The target is a bacterial zinc finger DksA/TraR C4-type domain-containing protein: MDKKTLSRFKKNLLKEREQIVGEVKQTYVSSQEMGQDGTQDIGDEAANIYNKQILLSLNESERMRLHEVDEALDRIGSGAYGICEECGEPISLKRLEVRPVAKYCVACLSKMEKGKL

The starting design is an 82-residue minibinder: SKQEEYLKEFIELAEEVFEIVYNAIKEKGIELTDEELLEVMVDLAWKVLKKEPVKRKLNKYSDEQLEYIIVKAFEKWMKERQ

Predicted complex (target, then binder):
Amino acid sequence: MDKKTLSRFKKNLLKEREQIVGEVKQTYVSSQEMGQDGTQDIGDEAANIYNKQILLSLNESERMRLHEVDEALDRIGSGAYGICEECGEPISLKRLEVRPVAKYCVACLSKMEKGKL
Amino acid sequence: SKQEEYLKEFIELAEEVFEIVYNAIKEKGIELTDEELLEVMVDLAWKVLKKEPVKRKLNKYSDEQLEYIIVKAFEKWMKERQ
């Protein structure tokens, strides 16, 4: 996969990640309408607490989706993106356009036993 | 259970997509190997179903598990037509 195509997938995955996290941030901030949040020097600790609370605010489906997106970004970083984890063959670009987080080609999914996923 | 009812609805929608796509492939005279047909059907069904309201109600399944379910649904659907 050339660098230009890979960069496009990375950009789109980062955008999707921000959409998942941004939507939850908006909901979480609204439910915490208690205060004028002072943006003081406790910012690093507050950012860590805020990030943990975002993750806890995600429902189970959103956490699974965020995990899939982060795994795909990790595969881009390691050079393994677009390679089927079962057979080692390239995953088609058409498939990656539809499912950018795909870890398996469809042929391998077809062969898998029900309990492996 | 509710999840089983949602899963049945999800599979029924997948079968509707299979029918539409299969008929379109036949009308255009497109020749595909079994593997090519499987990939096309699964990927197009996923493209449609990932946006469906019932998909969000399936909150005990990962997207990977739902895609696997589509694969098995297609294999069954195709076998029943033959």

The binder meets the target mainly through its second and fourth helices. The site on the target combines a basic patch at R95 and R99, hydrophobic surface around V98, V106 and L109, and a C-terminal stretch from S110 to L117, with M64 and the acidic E68 on one flank. Every structure and binding effect described here is predicted by computation rather than measured.

The first candidate carries D63E on the binder's fourth helix, where the aspartate lies near the like charge of target E68. Predicted binding is improved, and this becomes the parent sequence, the best design so far and the basis for the next replacement. The glutamate is still near target E68 but gains a salt bridge to R99. Its extra length probably places the charge more favorably between the two.

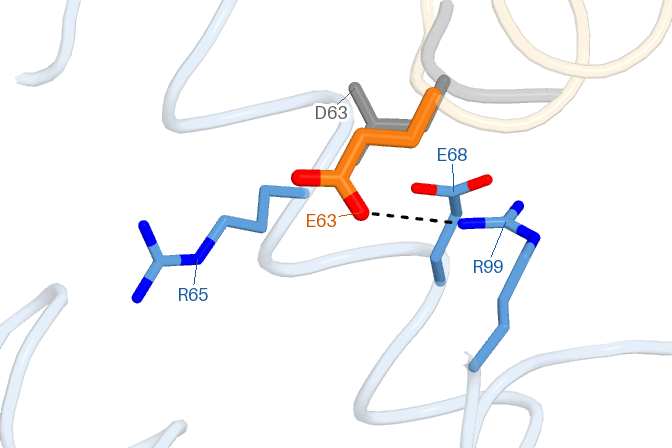
D63E is shown with target R65, E68 and R99, with the old side chain in gray, the new one in orange and target residues in blue. Only one of the repeated predictions is pictured each time, with dashes for its possible hydrogen bonds; only those that persist from model to model count as bonds in the text.

E63R reverses the charge at the same position, where the glutamate pairs with target R99. Computed binding goes down sharply, and the parent keeps E63. The candidate cannot be placed reliably on the target. Repulsion from target R99 likely outweighs any attraction to E68.

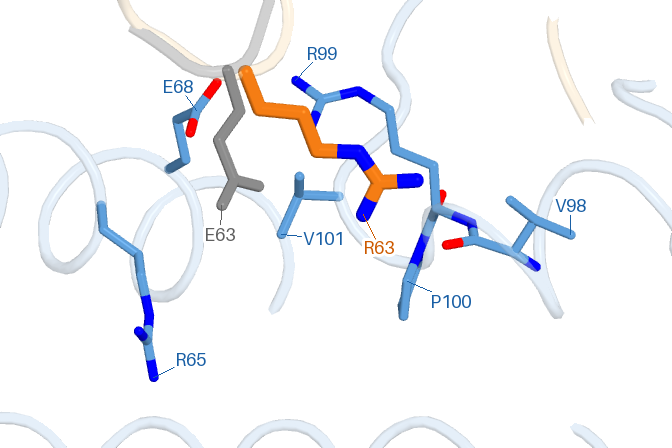
E63R is overlaid on the parent's pose, near target R65, E68 and R99.

Y68T and K72R come together on the fourth helix. Binder Y68 lies against target M112, K114 and L117 and hydrogen bonds to the backbone of M112 and K114, while binder K72 bonds to the backbone of target S110. The predicted effect is strongly negative, and neither is kept. No dependable complex emerges. Losing the broad aromatic surface is a plausible cause, though the arginine may contribute.

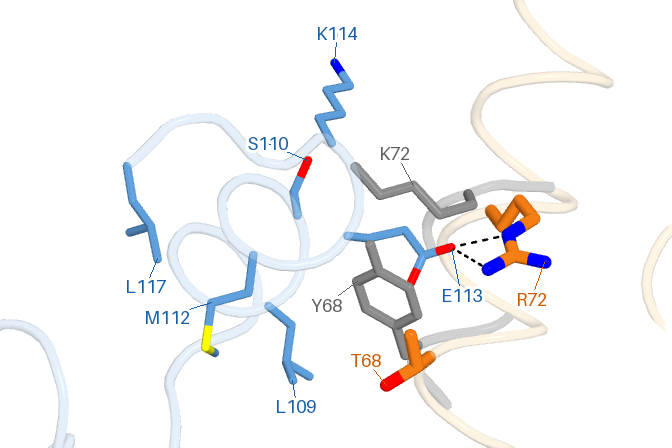
Y68T and K72R appear with target S110, M112, K114 and L117.

The next candidate combines E35K, at a second-helix residue touching target A107, with K55F, at a third-helix residue with no persistent target contact. Predicted binding is essentially unchanged, so the parent stands. Neither new side chain engages the target, and binder K50 trades its hydrogen bond to the target V98 backbone for a position near the like charge of R65. The contact with target A107 appears dispensable.

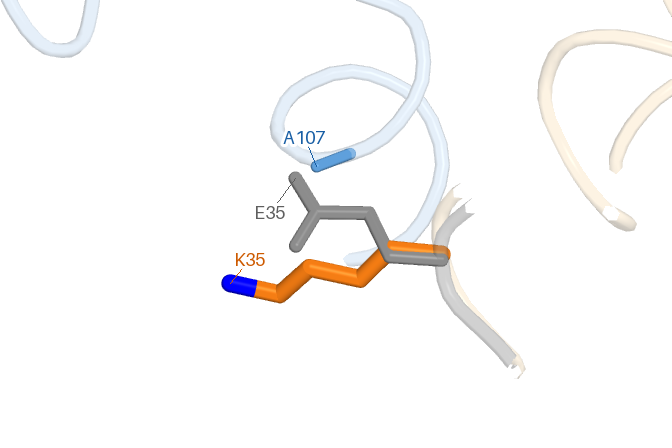
E35K is shown beside target A107.

N59S changes a binder loop residue that grazes target E60, S61 and M64, and E75H changes a fourth-helix residue that hydrogen bonds to target S110. The modelled interaction gets weaker, and both are dropped. The serine only brushes target S61, while the histidine bonds to S110 and E113 and rests against K114. Binder Y68 and V71 gain contact with target E113, but binder E64 leaves target Y104 and L117, and binder Q65 loses its bond to the L117 backbone. These losses may outweigh the gains, though neither replacement can be singled out.

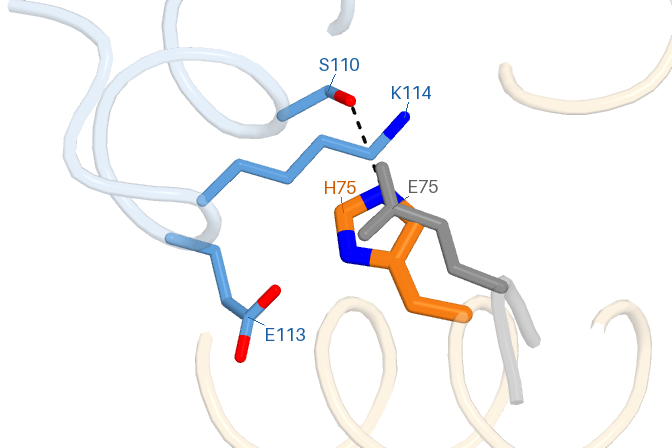
E75H is drawn with target S110, E113 and K114.

S62W alters the loop just before the fourth helix, where the serine makes glancing contact with target M64 and E68. It is predicted to weaken binding greatly and is set aside. The model finds no convincing bound arrangement, possibly because a rigid indole is too bulky for this edge of the interface.

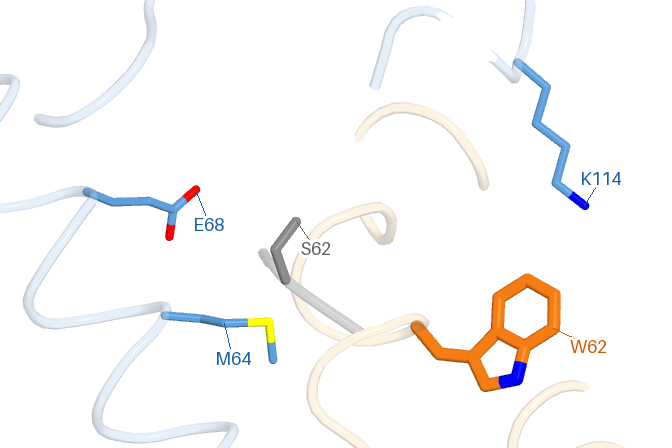
S62W is superimposed on the parent's pose, with target M64, E68 and K114.

E16Q, on the first helix and out of contact with the target, is paired with D43I, at a second-helix aspartate that forms a salt bridge to target R95. Computed binding goes up, and both enter the parent sequence. The isoleucine gives up the bridge and nestles against target K94, R95 and V98, whose valine and long aliphatic stems offer nonpolar surface. Since binder Q16 makes no steady contact, D43I is the likelier cause, but it is not tested alone.

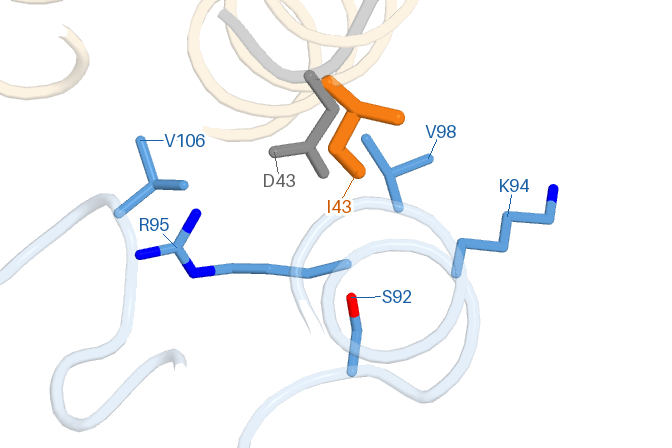
D43I appears among target K94, R95, V98 and V106.

E67D shortens a fourth-helix acid that bridges to target R95 and R99 and touches L109. The predicted effect is positive, and the replacement is carried forward. The aspartate retains those interactions and also sits against target R99. Nearby, binder E64 gains a salt bridge to target K103, while binder Q65 lets go of target L117. The shorter side chain may let the helix settle more snugly on the basic patch.

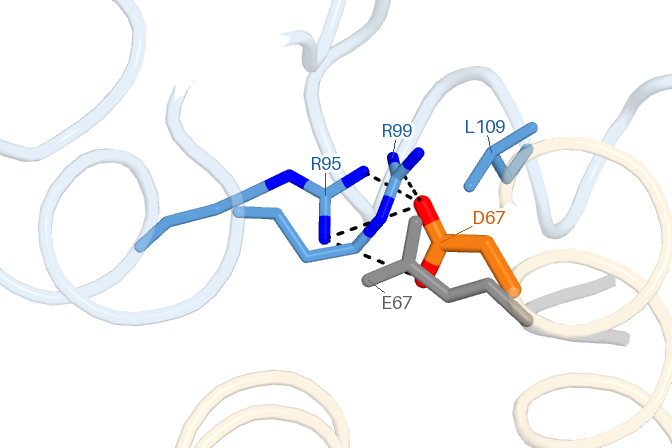
E67D is shown with target R95, R99 and L109.

Y61F removes the hydroxyl from a binder loop residue that only skims target M64. Predicted binding is reduced, so the tyrosine stays. The phenylalanine makes the same faint contact, and the interface contacts do not explain the difference.

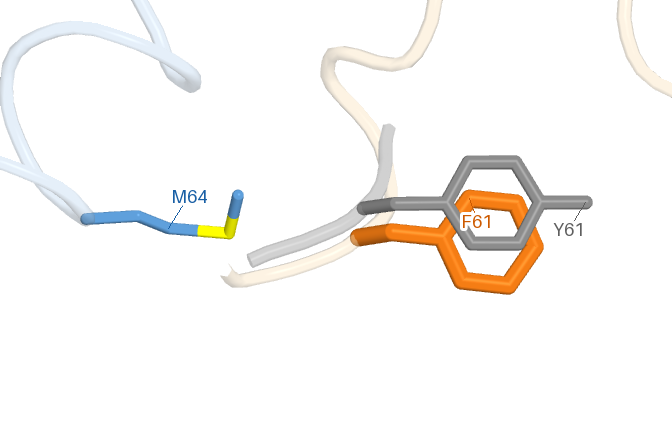
Y61F is drawn next to target M64.

F10Y, at a first-helix position away from the interface, accompanies E64M on the fourth helix. Binder E64 pairs with target K103, touches L117 and bonds through its own backbone to target E68. The modelled interaction gets much weaker, and the parent is retained. Binder Y10 stays clear of the target. The methionine keeps the backbone bond and lies against target K103, Y104 and L117, but cannot form the salt bridge. Despite added contacts elsewhere, the missing charge may be costly, although an effect of F10Y on the fold cannot be excluded.

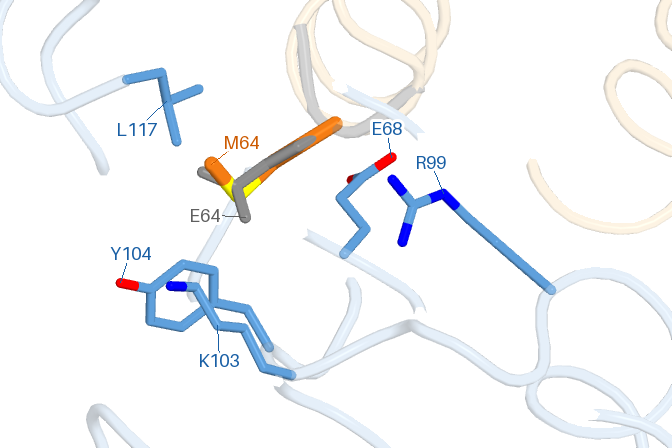
E64M appears with target E68, K103, Y104 and L117.

K72V replaces the fourth-helix lysine that hydrogen bonds to the backbone of target S110. Computed binding goes down, and the lysine remains. Valine touches target E113 but has no side-chain donor, and binder Y68 loses its bond to target M112 and its contact with L117. The lysine probably helps hold this target segment in place against the tyrosine.

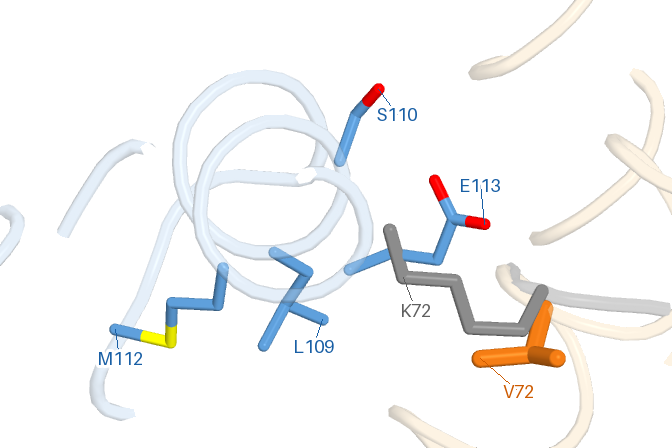
K72V is shown near target S110, M112 and E113.

D67W puts an aromatic ring where the binder's aspartate pairs with target R95 and R99. The predicted effect is large and negative, so D67 stays. The tryptophan lies against target R95, V98 and R99 without salt bridges. Binder E64 takes up a bridge to target R95, but binder V42, I43 and W46 lose contact with target V106, V98 and R99, respectively. The ring seems both to remove charge pairing and to crowd out the second helix.

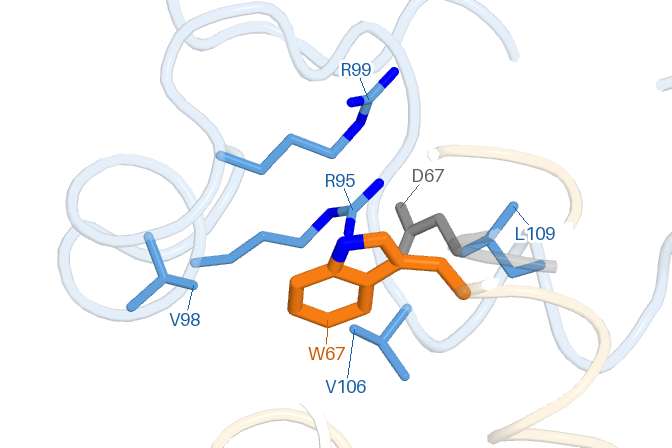
D67W is drawn among target R95, V98, R99 and L109.

S62M is combined with E75H, changing the loop serine that lightly meets target M64 and E68 and the glutamate bonded to target S110. Predicted binding is about the same, and neither is adopted. The methionine makes fuller contact with target M64 and E68, so position 62 appears to accept a larger side chain if it is flexible. The histidine again reaches target S110, E113 and K114. However, binder Y68 loses its hydrogen bonds to the target backbone and binder E64 leaves target L117, so gains and losses may cancel.

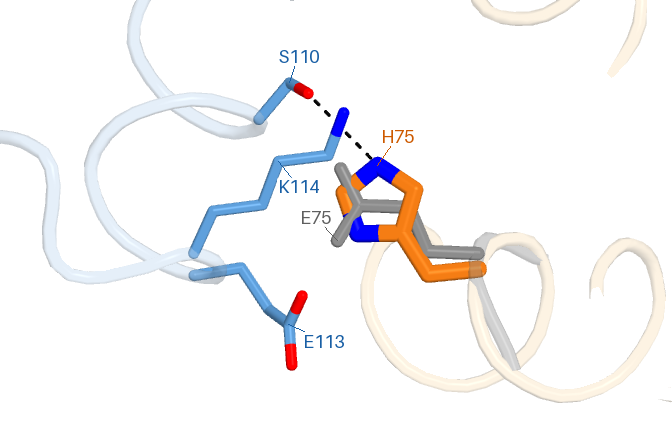
E75H is shown alongside target S110, E113 and K114.

E39G removes a second-helix side chain that hydrogen bonds to target S92. Computed binding falls steeply, and the parent keeps its glutamate. No trustworthy placement on the target is found. Glycine cannot make that side-chain bond and also tends to destabilize helices, and either could account for the result.

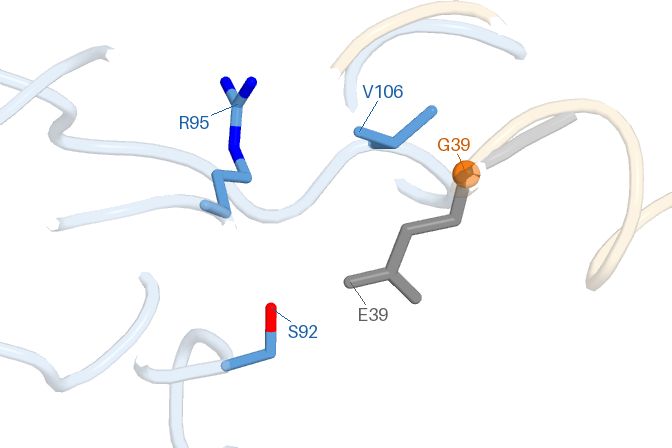
E39G is laid over the parent's pose, with target S92, R95 and V106.

E63D restores the starting residue at a position where the glutamate now bridges to target R65 and R99 and bonds through its backbone to target E68. The replacement is predicted to weaken binding and is not kept. Aspartate preserves the salt bridges, but the backbone bond disappears, and both binder D63 and E64 lie near the negative charge of target E68. This suggests that glutamate's advantage lies in reaching the arginines with better geometry around that acid.

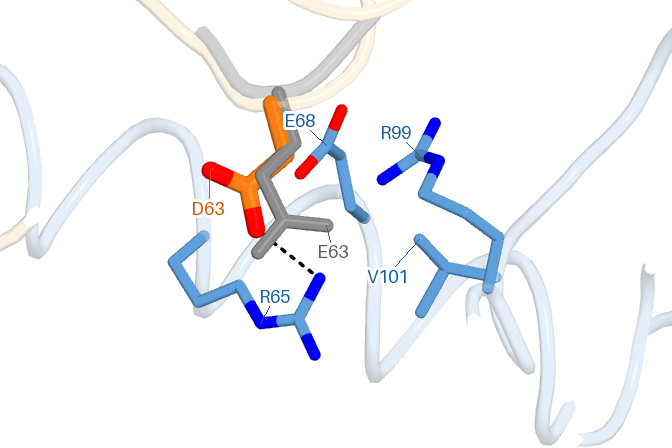
E63D appears with target R65, E68 and R99.

K47L changes a second-helix lysine that rests on target V98. The predicted effect is neutral, and the parent sequence stays as it is. Leucine makes the same contact, which suggests that the lysine's aliphatic stem matters more here than its charge.

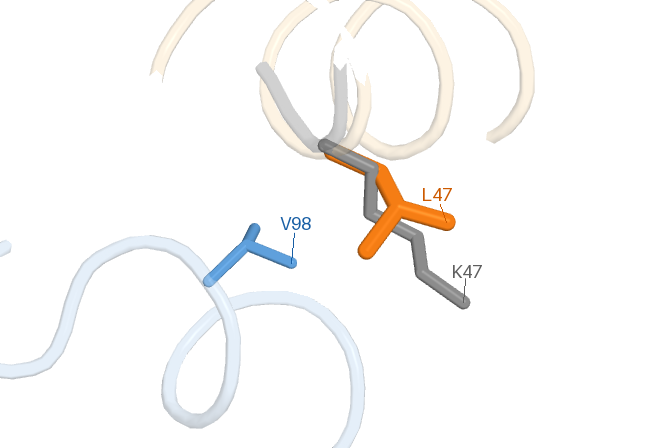
K47L is drawn beside target V98.

E64Y and E75T replace two fourth-helix acids, the first in contact with target E68, K103 and L117 and the second bonded to target S110. Predicted binding is greatly reduced, and neither is carried forward. The new tyrosine keeps the backbone bond to target E68 and meets Y104, but the K103 bridge is gone. The threonine loses the bond to target S110 and scarcely reaches E113, while binder Y68 comes away from target K114 and L117. As with E64M, a lost salt bridge is a plausible factor, but the second replacement prevents a firm assignment.

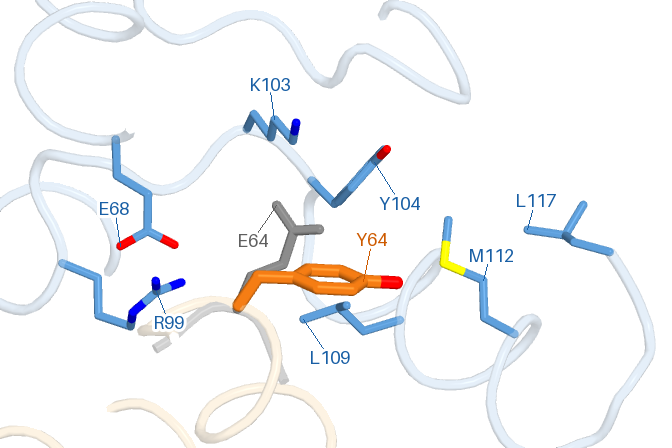
E64Y is shown with target E68, K103, Y104 and L117.

The best design carries E16Q, D43I, D63E and E67D, and its predicted binding is far stronger than that of the start: SKQEEYLKEFIELAEQVFEIVYNAIKEKGIELTDEELLEVMVILAWKVLKKEPVKRKLNKYSEEQLDYIIVKAFEKWMKERQ

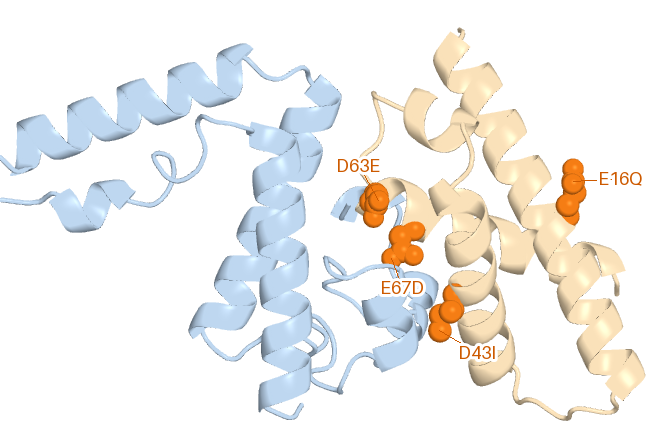
The final complex has the target in pale blue and the binder in pale orange, with side chains that differ from the start as orange spheres.

The predictions favor an acidic start to the binder's fourth helix, with side-chain length matched to position: glutamate at 63 for target R65 and R99, and aspartate at 67 for target R95 and R99. Glutamate at 64, facing target K103, also seems preferred, though that evidence comes from paired replacements. Further along, the favored binder keeps Y68, V71, K72 and E75 against the target's C-terminal stretch, combining nonpolar contact with hydrogen bonds. On the second helix, it keeps E39 for target S92 and presents a hydrophobic face, with L38 and V42 on target V106 and with I43 and W46 around target V98. Binder positions 35, 47 and 55 appear tolerant.

The predictions disfavor a positive charge at binder position 63, tryptophan at 62 or 67, glycine at 39, valine at 72 and phenylalanine at 61. Extra contacts bring no predicted gain in these candidates when they come at the expense of the fourth helix's salt bridges or the hold of binder Y68 on the target.